# Shaping a nanobody against Pseudomonas secretion protein G

A phenylalanine projects from a helix of the target, Pseudomonas secretion protein G from Morganella, and offers its ring to the CDR3 loop of a 123-residue nanobody. The site around it is mostly helical and mixes nonpolar side chains with charged ones.

Target sequence: MTDYSDERLLAEISLAGILAGKYQEAESIATWLLTQDKKYHESGKLIMVTSWHACKRYTDIINLLSEECSASLLPFKALSEYHIGLNHTLKNTIKTLKSDGNNELMAFAKQFEEDLFL

Starting nanobody: QVQLVESGGGLVQAGGSLRLSCAASGRTFGIFAMGWFRQAPGKERESVAAISLSGSSTHYADSVKGRFTISRDNSKNTVYLQMNSLKPEDTAVYYCAAMIGSLGTGWGPVLYWGQGTQVTVSS

The two are predicted to dock like this:
């Protein structure tokens, strides 16, 4: 079982790999993390949605984040909902960010709402 | 979606300064944390500096702390990197990046990249 420091290293390596266009490699690591204890699922989801966003796979991101979604992943859901035009769902995601997010995520939600006249 | 264009690179002597600019287009610039990354020949791209979407939080690589300053002007959709006390090891292509959040290090996953601007520091 990977400990926390190994999980963080794998996430950092995977995100760097996505920068270099190594999507398949990053997604393999993400898939493995998603088969581990729930405490590793956040990193697995982050890697997966980052790779999928680079590939414009917005529906896949929304599906992955539809059941349970930490506040830190909600910006990916919101951006995906925006790209495919799910305006009602997007408004709900923004509302959640305002209530559950830290200062940075709340600022994200407010700015997104303003820029899009939501 | 967001298009990022860097400028301000060039050739400078060691000890000199440069200011890089990154002009962004697109409706949603203000929702992104912004950063600068660099890639020297034969090396992996590495993080240099990041700034939160509000500008309230900044982060720097240890190798540039005290010498580089990141800032942003959301009214102009622009991010800056002020680079002082430049060294030959700062020679690289510098990339502007738009990011969402971070995993607690000030560096989030990058969603959009600029094309890069070359910085060359001669001894």
């Amino acid at each position: 079982m990977t400990d926390y420091s190994d999980e963080r290293l794998l996430a950092e390596i995977s995100l760097a790999g996505i920068l270099a266009g190594k999507y398949q490699e990053a997604e393999s690591i993400a898939t493995w993390l998603l088969t581990q204890d729930k405490k590793y699922h956040e990193s697995g989801k982050l890697i997966m949605v980052t790779s999928w966003h680079a590939c414009k796979r917005y529906t896949d991101i929304i599906n992955l984040l539809s059941e349970e979604c930490s506040a830190s992943l909600l910006p990916f859901k919101a951006l995906s909902e925006y790209h495919i035009g799910l305006n009602h769902t997007l408004k709900n995601t923004i509302k959640t960010l305002k209530s559950d997010g830290n200062n940075e995520l709340m600022a994200f939600a407010k700015q997104f709402e303003e820029d899009l006249f939501l | 979606q967001v298009q990022l264009v860097e400028s301000g690179g060039g050739l400078v002597q060691a000890g000199g300064s440069l200011r890089l600019s990154c002009a962004a287009s697109g409706r949603t610039f203000g929702i992104f944390a912004m950063g600068w990354f660099r890639q020297a020949p034969g090396k992996e791209r590495e993080s240099v500096a990041a700034i939160s979407l509000s500008g309230s939080s900044t982060h720097y690589a240890d190798s540039v702390k005290g010498r580089f300053t990141i800032s942003r002007d959301n009214s102009k959709n622009t991010v800056y990197l002020q680079m002082n006390s430049l060294k030959p090891e700062d020679t690289a292509v510098y990339y502007c990046a738009a990011m969402i959040g971070s995993l607690g290090t000030g560096w989030g996953p990058v969603l959009y990249w600029g094309q890069g601007t070359q910085v060359t520091v001669s001894s």

All structures here are predicted, and every effect on binding is computed from them rather than measured. Numbering runs sequentially along each chain and follows no antibody scheme.

That phenylalanine is target F76, and at the start it meets binder I100 and P109. Binder L111 lies against target H53, while I31 in CDR1 and L53 in CDR2 share target F108. Each mutant is made from the best design so far, called the baseline, and compared with it.

## 1. G101R

For G101R, we'd expect stronger binding than the starting design's. The CDR3 glycine has no side chain and no steady contact, whereas arginine reaches target E104 and forms a salt bridge. The charge pair probably outweighs the loss of a hydrogen bond between the backbone of binder L103 and target R8. G101R is carried forward.

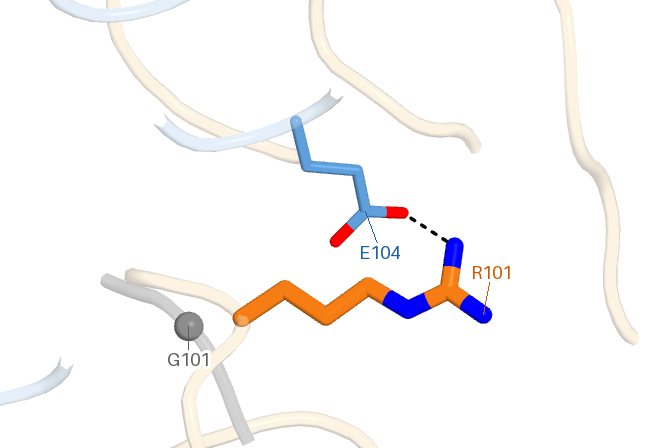
G101R is shown beside target E104, with the old residue in gray, the new one in orange and the target in blue. The close-ups each come from a single predicted structure, whose polar contacts are dashed; the text goes by what most predictions agree on, which may be fewer bonds.

## 2. R101Y

Set against the baseline, R101Y is predicted to bind worse. Arginine pairs with target E104, but the tyrosine mutant cannot be placed reliably, so its contacts are unknown. A neutral ring cannot form a salt bridge, which suggests that this position benefits from charge more than from bulk. R101 stays.

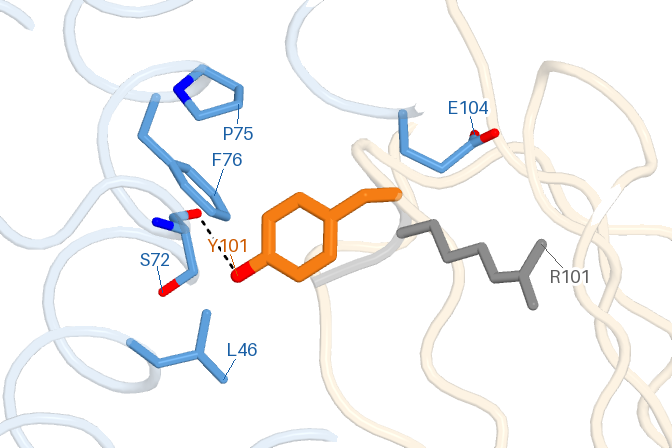
R101Y is shown with target L46, S72, P75, F76 and E104.

## 3. T28E+T105F

The T28E+T105F mutant is modelled as a likely tighter binder than the baseline. In CDR1, threonine touches target Y82 and F112; glutamate keeps Y82 and exchanges F112 for L116. In CDR3, T105 has no steady partner, while phenylalanine lies against target R8, A11, S43 and L46. Binder Q1 also gains a hydrogen bond to target Y58.

Covering nonpolar surface with a ring is a plausible source of the gain, but neither substitution is tested alone, so neither can take the credit. Both join the baseline.

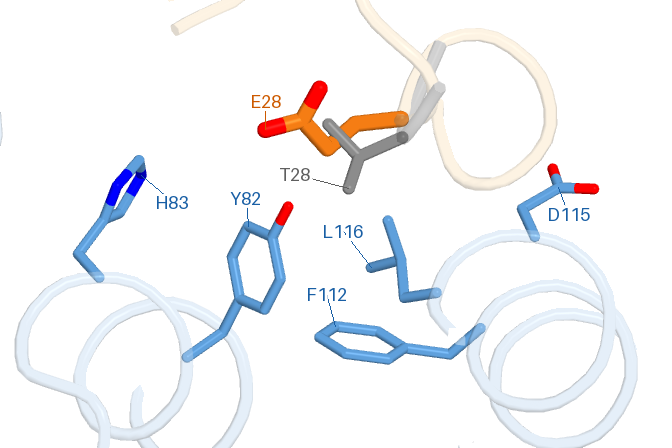
T28E is shown with target Y82, H83, F112, D115 and L116.

## 4. Y112W

In our computational screen, Y112W is predicted to weaken binding greatly. The CDR3 tyrosine both rests on target H53 and hydrogen-bonds to it. Tryptophan yields no dependable model of the complex. It is larger and lacks the hydroxyl, so it may be unable to reproduce that arrangement. Y112 is retained.

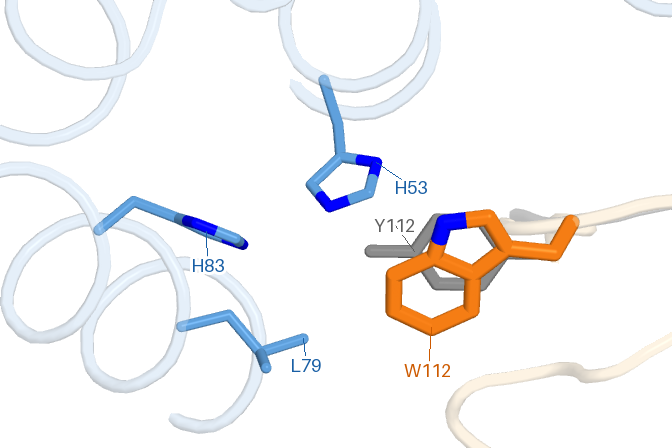
Y112W is shown with target H53, L79 and H83.

## 5. V110E

With V110E, we'd expect binding to be far weaker than the baseline's. This CDR3 valine touches target L19 in the starting design but has no steady contact by now, and the mutant's placement is uncertain. The contacts therefore don't explain the result. A charge in this nonpolar stretch might disturb the loop's shape. Valine stays.

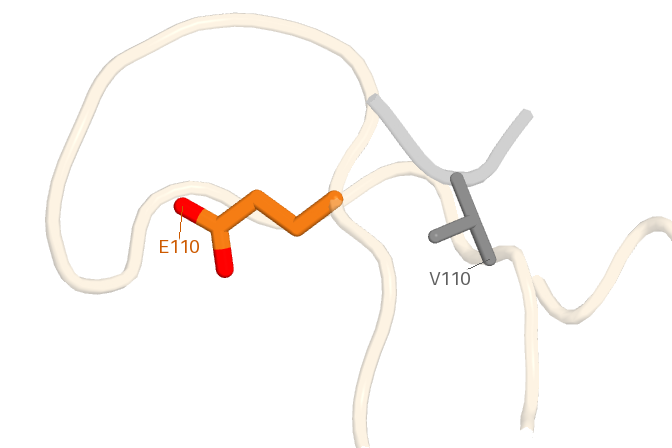
V110E is shown with no target residue near enough to draw.

## 6. G104L

G104L is judged better than the baseline in predicted binding. Glycine makes no lasting contact from this part of CDR3, while leucine reaches target E42 and L46. Its branched hydrocarbon probably suits both the target leucine and the methylene groups of the glutamate, since even a charged residue offers some nonpolar surface. The substitution is kept.

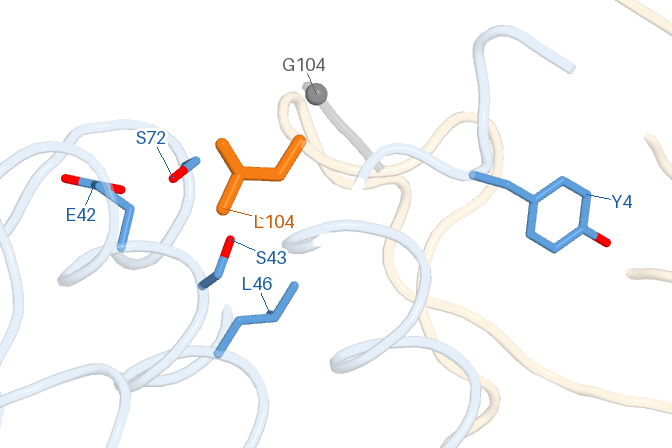
G104L is shown with target Y4, E42, S43, L46 and S72.

## 7. E28S+P109S

The prediction for E28S+P109S is a much looser binder. In the baseline, binder E28 touches target Y82 and L116, and P109 nestles among target L15, L46 and F76. The double mutant has no trustworthy docked arrangement.

Proline supplies a nonpolar ring and restrains the backbone, and serine could cost CDR3 both advantages. The shorter side chain at position 28 may matter too, and we cannot separate the two effects. Neither substitution is kept.

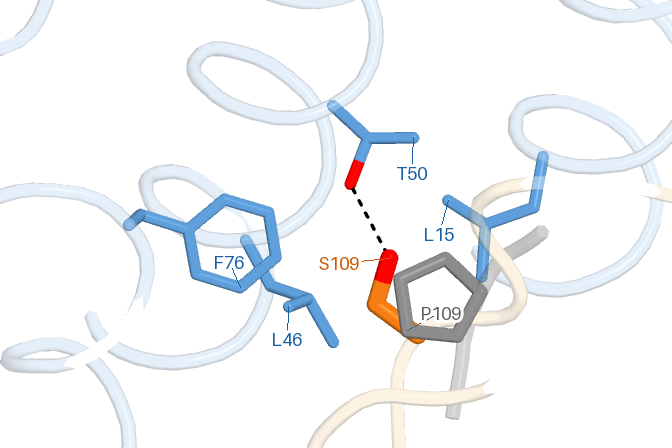
P109S is shown with target L15, L46, T50 and F76.

## 8. Y112L

The screen predicts that Y112L sharply weakens binding. Tyrosine hydrogen-bonds to target H53, which a leucine side chain cannot do, and the mutant's position on the target is unresolved. Since both an aromatic and an aliphatic replacement fare badly, the likely requirement is tyrosine's particular combination of shape and hydroxyl. The baseline stands.

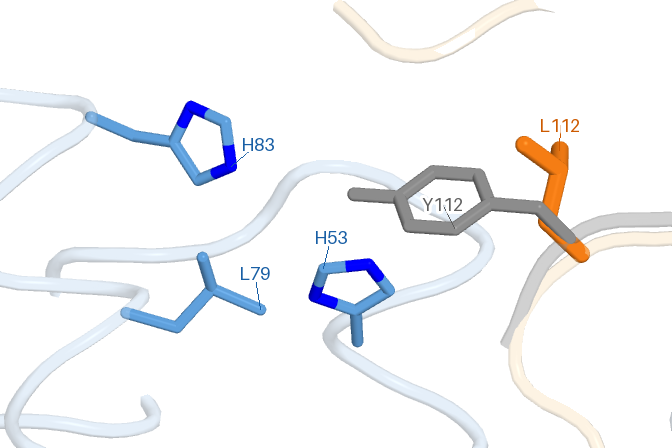
Y112L is laid onto the earlier design's pose, beside target H53, L79 and H83.

## 9. R27K

For R27K, we'd expect binding roughly on par with the baseline's. The CDR1 arginine hydrogen-bonds to the backbone of target D115 and leans on L116; lysine only grazes them. Those contacts may contribute little, or the shared positive charge may be enough. With no clear gain, R27 remains.

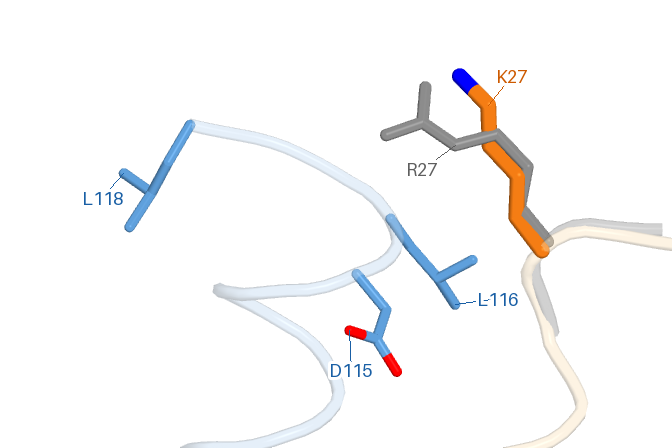
R27K is shown with target D115, L116 and L118.

## 10. L111F

Compared with the baseline, L111F has far worse computed binding. The CDR3 leucine fits against target H53 and F76. Phenylalanine keeps both and adds L79, but binder I100 loses target F76 and binder P109 loses target L15. The larger ring seems to gain its own contact by displacing the rest of the loop, a reason to look beyond the substituted residue. L111 stays.

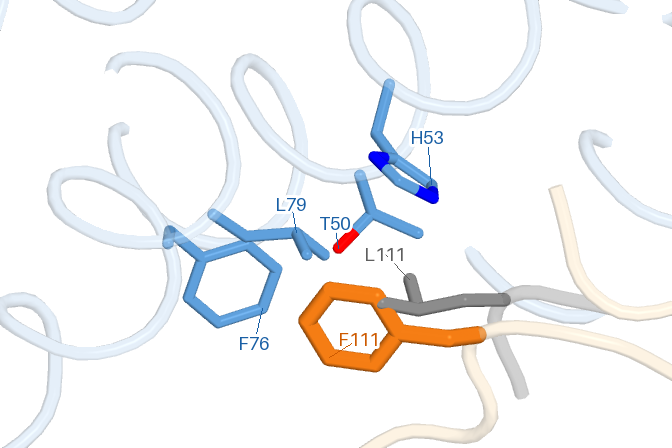
L111F is shown with target T50, H53, F76 and L79.

## 11. S102H

S102H is modelled as likely to bind more tightly. Serine at this CDR3 position touches only target L46. Histidine preserves that contact, extends to target E42, S72 and L73, and hydrogen-bonds to E42. Its ring offers both a flat face and polar nitrogens, which appears to suit this partly polar, partly greasy patch. H102 enters the baseline.

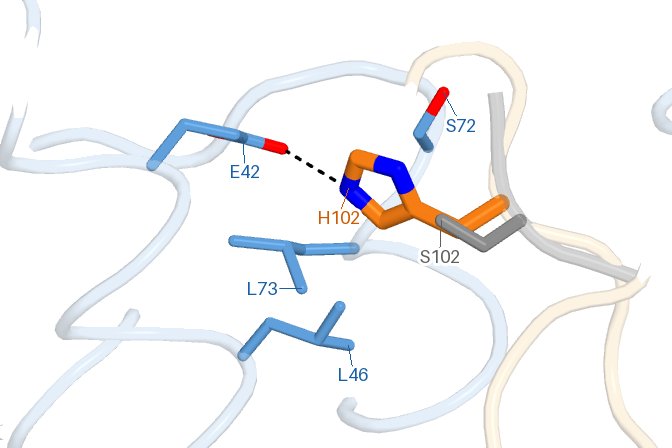
S102H is shown with target E42, L46, S72 and L73.

## 12. L111F with H102 present

On the updated baseline, L111F is again predicted to weaken binding severely. As before, the ring adds target L79 to leucine's contacts with H53 and F76. This time binder R45 parts from target L19, binder P109 leaves target L46, and binder Y112 loses its hydrogen bond to target H53. The losses differ, but both backgrounds suggest that extra bulk here unsettles other contacts. The mutant is set aside.

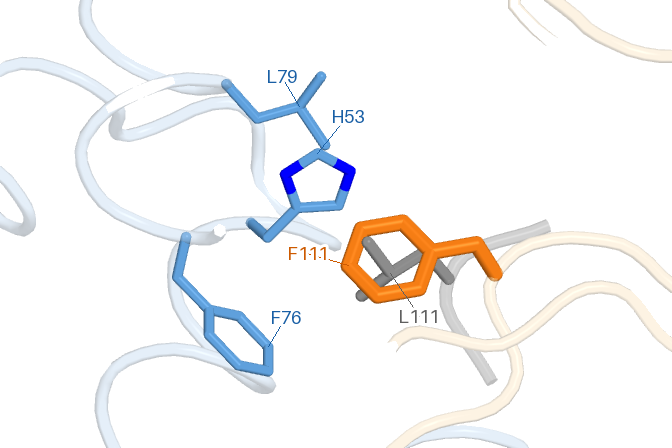
L111F is shown with target H53, F76 and L79.

## 13. S52R

We'd expect S52R to bind more weakly than the baseline. The CDR2 serine only brushes target E104, whereas arginine lies against it and forms a salt bridge. Binder Q1 also gains a hydrogen bond to target Y58, and binder I100 reaches target L79.

These gains do not account for the decline. One possibility is that E104 already has a partner in binder R101, so a second arginine crowds like charges together. S52 is retained.

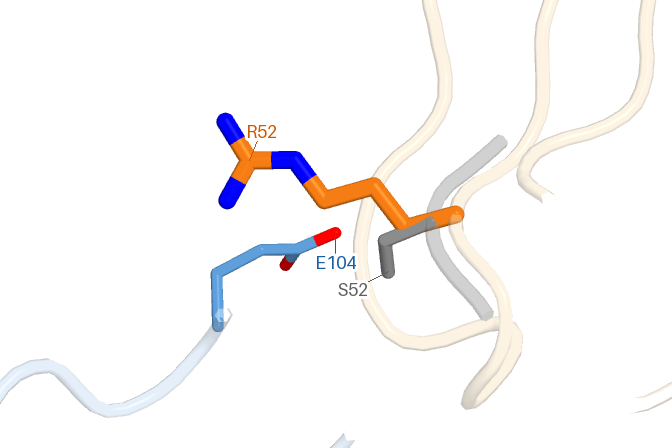
S52R is shown with target E104.

## 14. L111D

Weighed against the baseline, L111D is judged far worse in predicted binding. Leucine covers target H53 and F76, while the aspartate mutant cannot be positioned with any certainty. A short carboxylate would cover less of F76 and be costly to remove from water. Together with the phenylalanine results, this suggests a need for a medium-sized nonpolar side chain. Leucine stays.

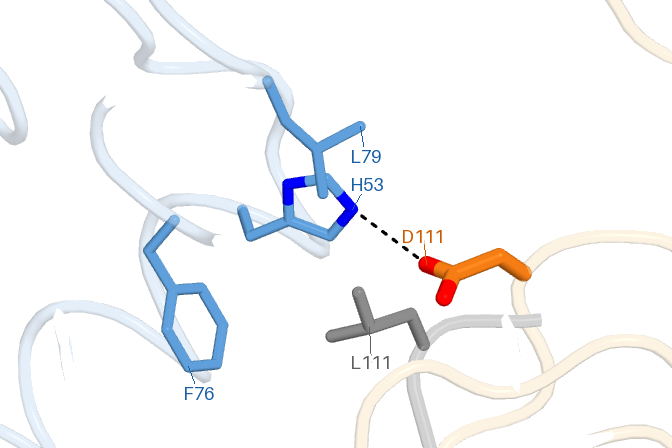
L111D is shown with target H53, F76 and L79.

## 15. F105I+L111Y

F105I+L111Y is computed to be a much looser binder. Position 105 trades target A11 and L46 for E12, and position 111 leaves target H53 and F76 for L19.

The whole nanobody shifts. Binder E28 moves from target L116 to touch and hydrogen-bond with H53, binder I31 loses target Q111 and gains F76, and binder R27 loses its hydrogen bond to the target D115 backbone. Trouble from a ring at 111 would fit the earlier mutants, but F105I may share the blame. Neither is carried forward.

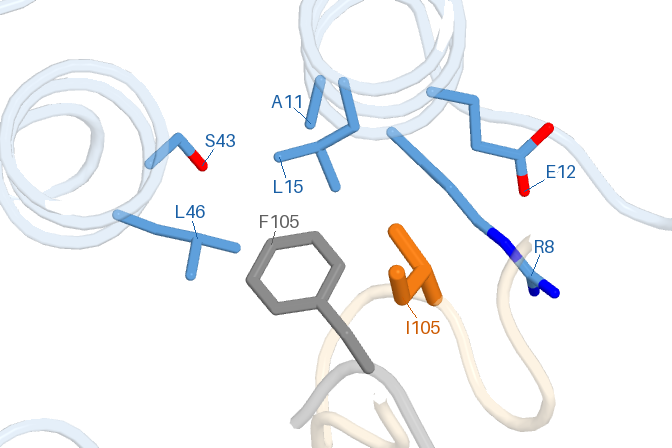
F105I is shown with target R8, A11, E12, L15, S43 and L46.

## The final design and what the target wants

The best design is T28E+G101R+S102H+G104L+T105F. It is predicted to bind far better than the start, and its interface is modelled with confidence.

Final nanobody: QVQLVESGGGLVQAGGSLRLSCAASGREFGIFAMGWFRQAPGKERESVAAISLSGSSTHYADSVKGRFTISRDNSKNTVYLQMNSLKPEDTAVYYCAAMIRHLLFGWGPVLYWGQGTQVTVSS

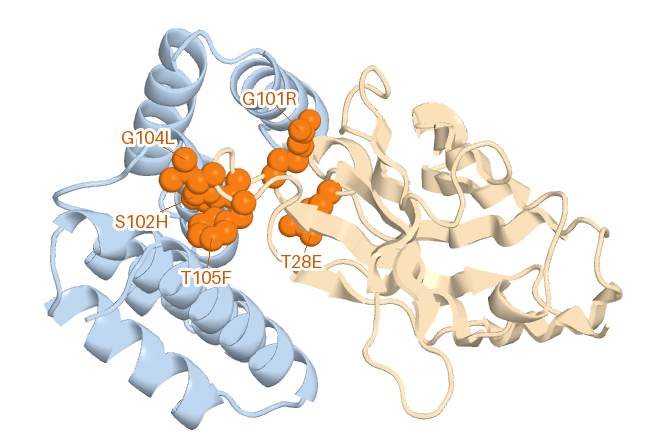
The final complex shows the target in pale blue and the binder in pale orange, with side chains that differ from the start as orange spheres.

The predictions favor a CDR3 that preserves its fit around target F76 and H53. That means nonpolar I100 and P109, leucine at 111, and tyrosine at 112 to hydrogen-bond with H53. Outside that loop, binder I31 and L53 cover target F108, E28 hydrogen-bonds to target H83, and framework R45 and W113 meet target L19. Binder position 27 accepts arginine or lysine.

They also favor larger, chemically matched side chains where CDR3 starts out small and makes little contact: arginine at 101 for target E104, histidine at 102 for target E42, and leucine at 104 alongside that same glutamate. Phenylalanine at 105 covers target A11 and L46, although its gain is seen only together with T28E.

They disfavor a ring or an acid at binder position 111, an acid at 110, tryptophan or leucine at 112, tyrosine at 101, and serines at 28 and 109 together. They also disfavor a second arginine for target E104 at binder position 52, even though it forms a salt bridge.